# Fitting a helical minibinder to a butyrophilin surface

The chemical problem at this site is to cover a mixed surface with rigid helices. Strands present nonpolar side chains and glycines, charged residues lie around them, and a proline-rich tail runs alongside. The target is butyrophilin subfamily 2 member A2-like from Clupeoidei, and the binder has 84 residues.

Target sequence: MAAAVMDKDFKLDTPDPVVWASVGDVTLPCHLSPETSAVAMEIRWFKRTDCIYLYKNGHVTVREGYEGRVSVNTQELQRGDVSLRLRENTWGDKGVYTCQVISGEHKEEGRVGITGKSPVPLL

Starting binder: QSRAEEMFEDFLDIADLFLDYMEKKASKDDKEGRKLIERYKEYYDEFDDLFQNVNFEDEKDLKKLQKAMERLLEIARKLRKLFQ

Modelled complex:
Amino acid sequence: MAAAVMDKDFKLDTPDPVVWASVGDVTLPCHLSPETSAVAMEIRWFKRTDCIYLYKNGHVTVREGYEGRVSVNTQELQRGDVSLRLRENTWGDKGVYTCQVISGEHKEEGRVGITGKSPVPLL
Amino acid sequence: QSRAEEMFEDFLDIADLFLDYMEKKASKDDKEGRKLIERYKEYYDEFDDLFQNVNFEDEKDLKKLQKAMERLLEIARKLRKLFQ
């Protein structure tokens, strides 16, 4: 039996946690600190209470409505970069997102917000 | 009503996160930064109060909320420039 012993001291670092986005692609930063591989970990991203992206056991599941729009660069997981790329963001994508990383019984969370450069018009 | 309410609630959450970040970033000796942060907090409290008392079927109430949101965004832009 080979058990993966993860660094239980890691935290999630969300530098500059409010992203000022124009239309288009945006990156929501989230990194393990100190640098720790997340390849064997479970990674979840939430918009409010909805899980929009799940990486578990090397498998990616994306919520309906986000297909083709959200991703994490899985080659960077080895460096602990679990940042979410959100493509074609619109006014409806603004708000606070949560990155959640789980390793065994250890769980860490970070928050990243997306806001626009202009006020949202009332529709 | 839930769509408009959700949008403004999301903005309130963003504003709170931004304030927390700015308070950690500004030193006690940064008079310009601290002044802008205090103004931001004042407008945040006004926005929060408006949100808690809003009638989402009242166009006048929604316009007040929108205007308060615009004021917060303007100060946030100034704070971003100051701490770049």

All structures here are computed, and effects on binding are judged from those models, with nothing measured. Each trial makes replacements in the best design so far and is compared with it.

## Helix 1 and its neighbors

Trial 1 combines Y to I at position 21 with Q to E at position 66. Y21 lies against target D16 and P17, while Q66 hydrogen-bonds to the backbone of target V120. Predicted binding is reduced. The complex cannot be modelled reliably, so either losing the ring or adding a charge could be responsible.

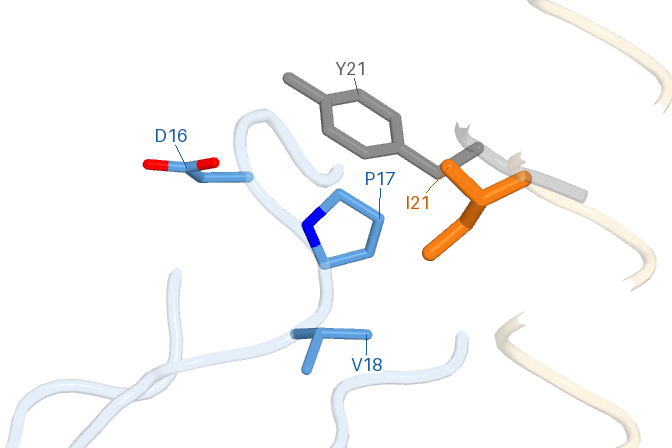
Y to I at position 21 near target D16, P17 and V18, with the old side chain gray, the new one orange and target residues blue. These views use one predicted model apiece and draw its polar contacts as dashes; the discussion ignores those that don't recur across predictions.

Trial 2 makes D to S at position 10 and Y to R at position 21. D10 forms a salt bridge with target R48 and touches target G95; Y21 covers target D16 and P17. The pair is expected to hurt, and again the placement is uncertain. Both trials remove Y21, hinting that its ring suits the flat proline, though neither isolates it.

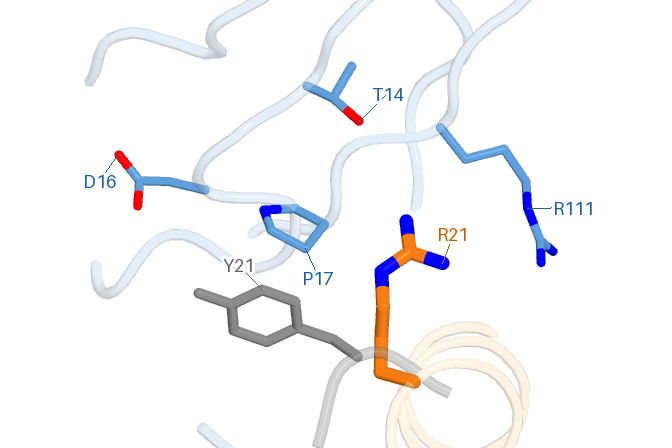
Y to R at position 21, with target T14, D16, P17 and R111.

Trial 3 tries F to L at position 8, which contacts target L122, and D to E at position 20, which has no steady partner. The result is a large predicted gain, and both replacements are carried forward. L8 keeps its contact, and E20 forms a salt bridge with target R111, plausibly because glutamate reaches one carbon farther. Binder D10, F11 and I14 also pick up target K47, V120 and K94, respectively. The credit cannot be divided.

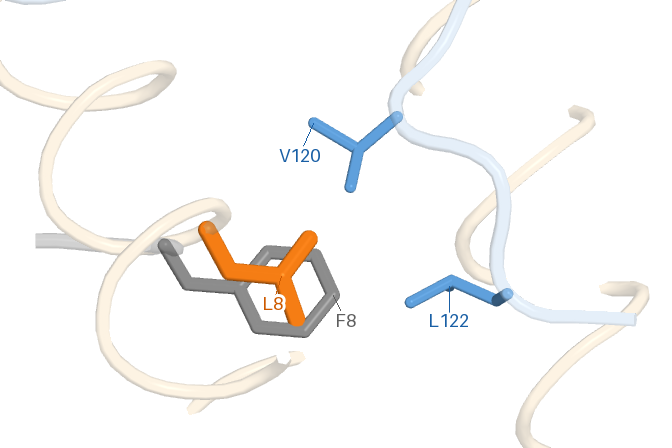
F to L at position 8, with target V120 and L122.

Trial 4 brings E to Q at position 6 and I to V at position 14. E6 only grazes target R48, while I14 sits against target K94, G95, I114 and T115. Predicted binding is improved, making this the best design so far. Q6 hydrogen-bonds to the backbone of target R48, and V14 gives up target K94 but adds V18 and G113. Binder L8 now reaches target V120, and binder F18 reaches target W20. The smaller valine may let the helix settle onto the glycines, although its effect is not isolated.

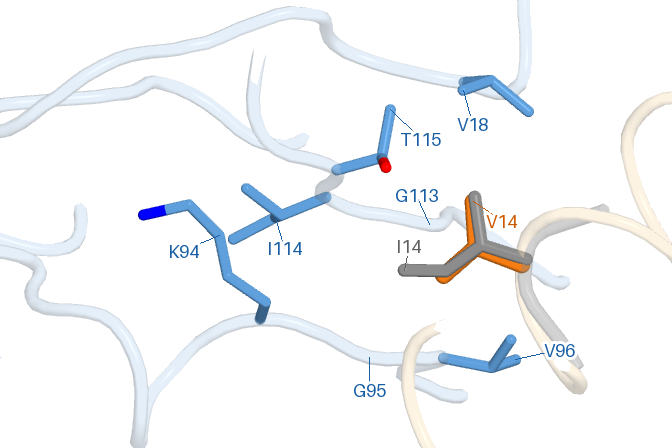
I to V at position 14, with target V18, K94, G95, V96, G113, I114 and T115.

## The charged rim and the N-terminus

Trial 5 pairs D to N at position 10 with F to Y at position 18. D10 makes salt bridges to target K47 and R48 and touches K94 and G95; F18 contacts target V18 and W20. Predicted binding is essentially unchanged, so neither is adopted. N10 trades the salt bridges for a hydrogen bond to the target's K94 backbone, which may compensate. Y18 keeps the same partners.

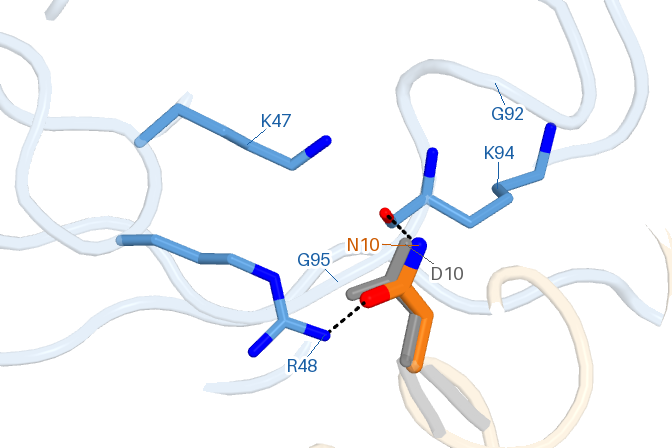
D to N at position 10, with target K47, R48, G92, K94 and G95.

Trial 6 makes Q to S at position 1, which brushes target R48, and R to P at position 3, which has no steady contact. These are predicted to be tolerated, but are not kept. Neither new residue engages the target, and proline probably fits because the first turn of a helix does not need its backbone NH.

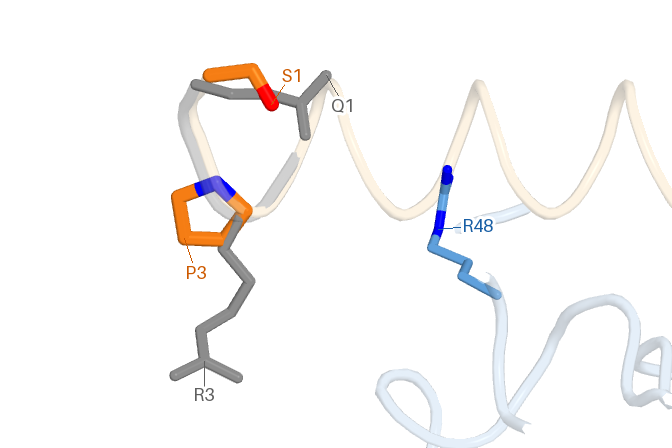
Q to S at position 1 and R to P at position 3, with target R48.

## The strand face

Trial 7 introduces V to N at position 14 and R to V at position 80. V14 nestles among target V18, G95, G113, I114 and T115, while R80, on helix 3, rests against target W20. A large predicted loss follows, with no dependable placement of the binder. Burying a polar amide without partners is a plausible cause, but the shorter residue at 80 may contribute.

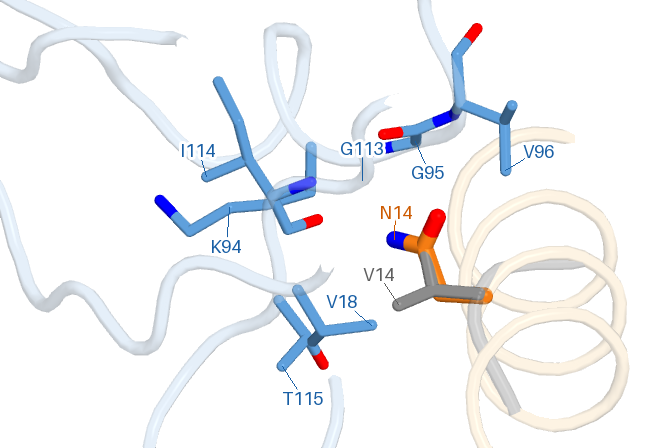
V to N at position 14, overlaid on the earlier design's pose, with target V18, K94, G95, V96, G113, I114 and T115.

In trial 8, the replacements are F to L at position 11, which contacts target V120, and R to A at position 80, beside target W20. Together they are predicted to diminish binding. A80 still touches the tryptophan, but L11 merely skims target T115. Binder L8 loses target V120, and binder L62 loses target L122. Despite new contacts from binder Q66 and R77, this suggests a looser hold on the tail without the ring.

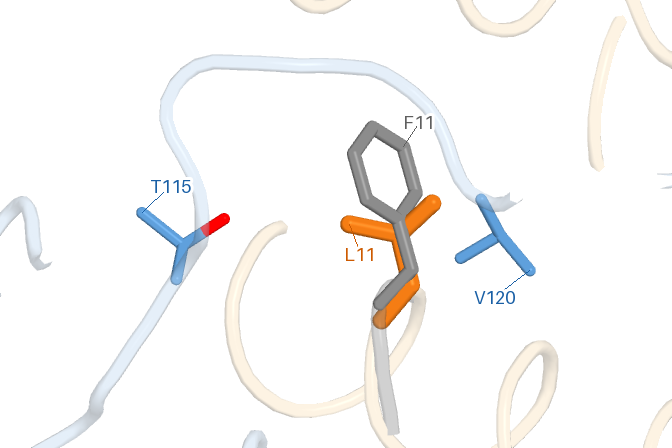
F to L at position 11, with target T115 and V120.

Trial 9 combines R to P at position 3, clear of the target, with F to Y at position 18, against target V18 and W20. There is no appreciable predicted change. P3 stays clear and Y18 retains both partners, though binder L73 loses target W20. The added hydroxyl apparently offers little.

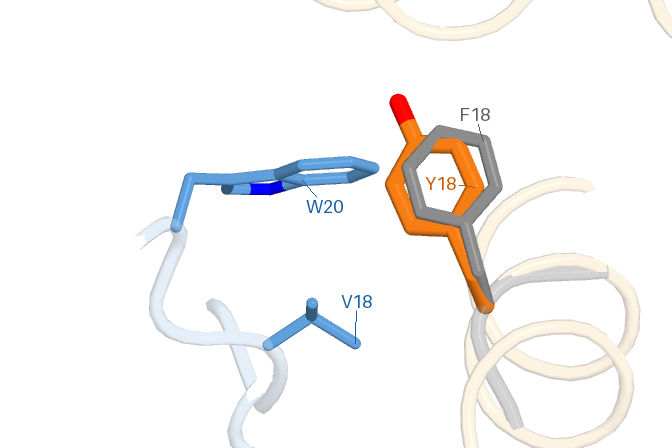
F to Y at position 18, with target V18 and W20.

## Helix 1 contacts and the noncontacting helix 2

Trial 10 makes D to N at position 10, the partner of target K47 and R48, and E to A at position 42, which lacks steady contacts. Predicted binding holds level. A42 remains uninvolved, and N10 again hydrogen-bonds to the target's K94 backbone, supporting the idea that a similarly sized amide can stand in for the acid.

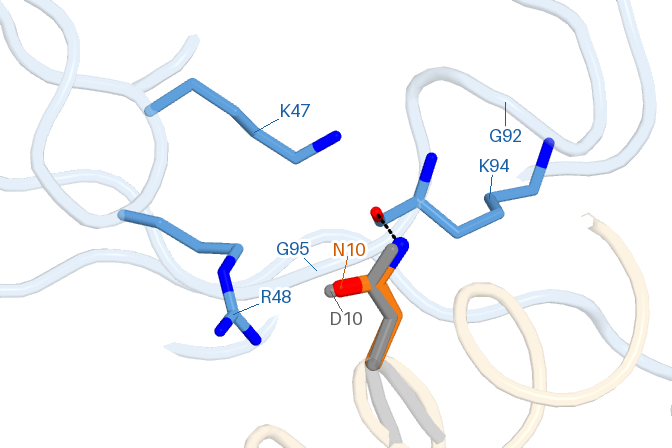
D to N at position 10, with target K47, R48, G92, K94 and G95.

Trial 11 takes F to Y at position 18, next to target V18 and W20, with Y to F at position 43, which has no steady partner. The combination is predicted to be neutral. Y18 keeps its contacts, F43 makes none, and binder L73 again loses target W20. Either ring seems adequate at 18.

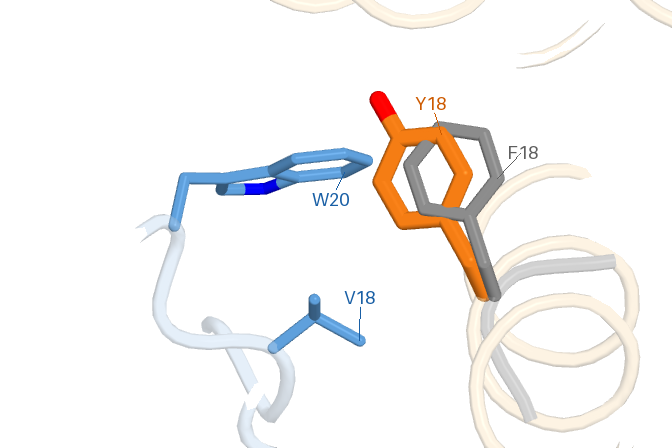
F to Y at position 18, with target V18 and W20.

Trial 12 tries D to Y at position 10 and L to I at position 17. D10 pairs with target K47 and R48, while L17 spans target V18, V96, R111 and V112. This is predicted to be severely damaging. Y10 touches target R48, K94 and G95 without salt bridges, and I17 exchanges target V18 and V112 for P17. Binder E9 loses its salt bridge, and binder F11 loses target V120. Since N10 is tolerated, bulk at 10 or altered branching at 17 is a likelier cause than lost charge alone.

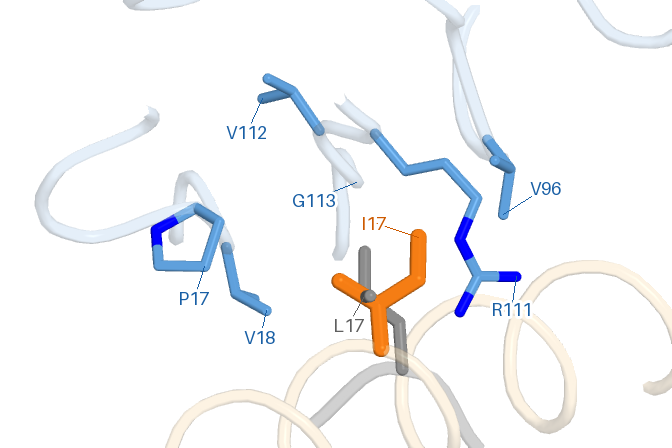
L to I at position 17, with target P17, V18, V96, R111, V112 and G113.

Trial 13 joins R to P at position 3, which makes no steady contact, with E to Q at position 9, salt-bridged to target R48. Predicted binding stays about the same. Neither new residue holds the target, and binder L17 and Q66 shed some contacts. The bridge may be dispensable because binder D10 also serves that arginine.

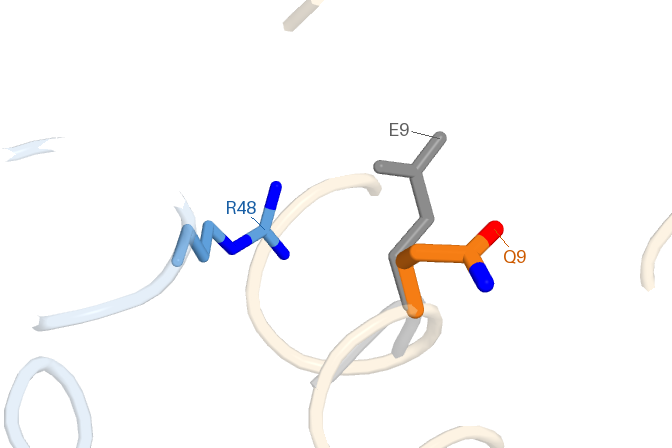
E to Q at position 9, with target R48.

Trial 14 makes R to P at position 3 and E to I at position 46, both without steady partners. No gain or loss is predicted, and neither new residue reaches the target. Binder Q66 shifts from target V120 and L122 to P119, and binder M69 loses target L122; these local contacts do not explain why the outcome is level.

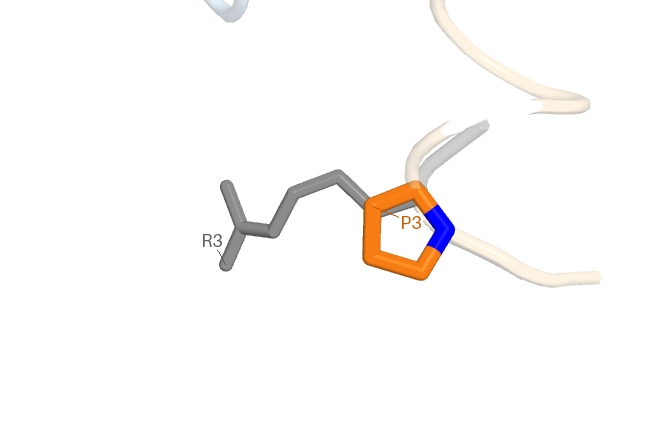
R to P at position 3, with no target residue near enough to draw.

## Helix 3 and the target's tail

Trial 15 introduces V to Y at position 14, over target V18, G95, G113, I114 and T115, and A to Y at position 76, against target W20. Predicted binding is greatly reduced. Y14 retains only target G113 and T115, and Y76 leaves the tryptophan for a glancing contact with target T115. Binder L62 and L65 lose target L122, and binder Q66 loses its hydrogen bond. Either large ring could be wedging the surfaces apart.

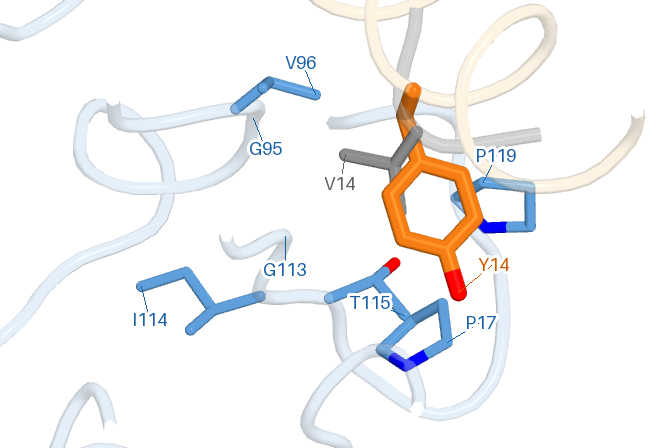
V to Y at position 14, with target P17, G95, V96, G113, I114, T115 and P119.

Trial 16 makes Q to E at position 6, hydrogen-bonded to the target's R48 backbone, and L to I at position 62, against target L122 and L123. The outcome is a predicted loss. E6 keeps the hydrogen bond, but I62 has no steady contact, and binder M7, L8 and F11 all lose target V120. Isoleucine's branching may unsettle the tail, though the restored charge at 6 cannot be excluded.

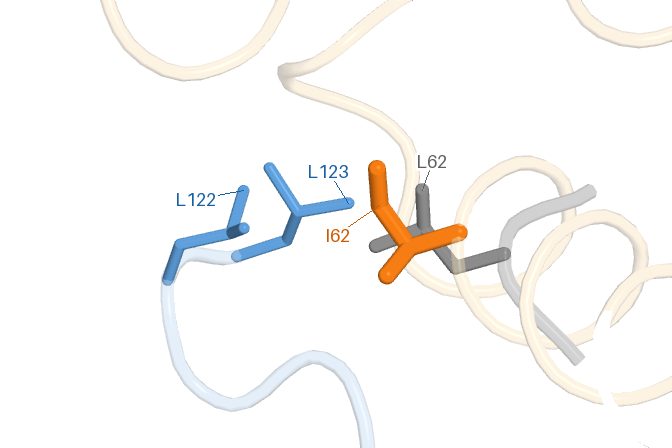
L to I at position 62, with target L122 and L123.

## What this target wants

The best design overall comes from trial 4 and carries Q6, L8, V14 and E20. Its interface is modelled with confidence, and its predicted binding is far better than the start's.

Final binder: QSRAEQMLEDFLDVADLFLEYMEKKASKDDKEGRKLIERYKEYYDEFDDLFQNVNFEDEKDLKKLQKAMERLLEIARKLRKLFQ

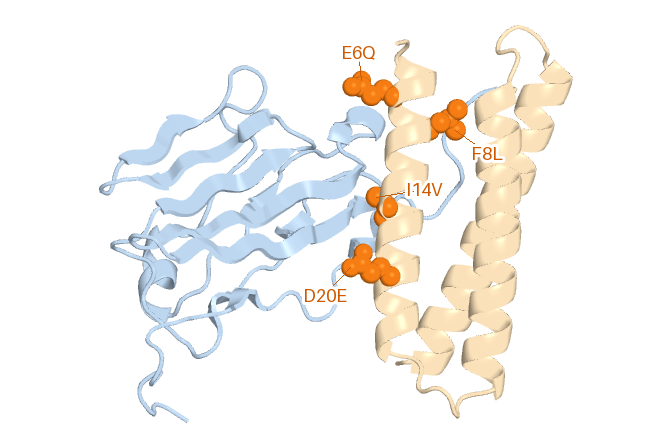
The final complex, with the target pale blue, the binder pale orange and side chains that differ from the start as orange spheres.

The predictions favor a compact nonpolar residue at binder position 14, over the target's glycines, flanked by leucine at 17 and aromatic rings at 11, 18 and 21. Binder M7, L8, F11, L62, L65 and M69 hold the target's nonpolar tail, while binder L73, a small A76 and R80 meet target W20.

At the rim, they favor a long acid at binder position 20 for target R111, aspartate or asparagine at 10, and glutamine at 6. Binder positions 1, 3, 9, 42, 43 and 46 accept the replacements tried, without predicted benefit.

Because replacements come in pairs, the cautions are provisional: avoid polar or bulky residues at 14, large rings at 10 or 76, isoleucine in place of leucine at 17 or 62, and removal of the rings at 11 or 21.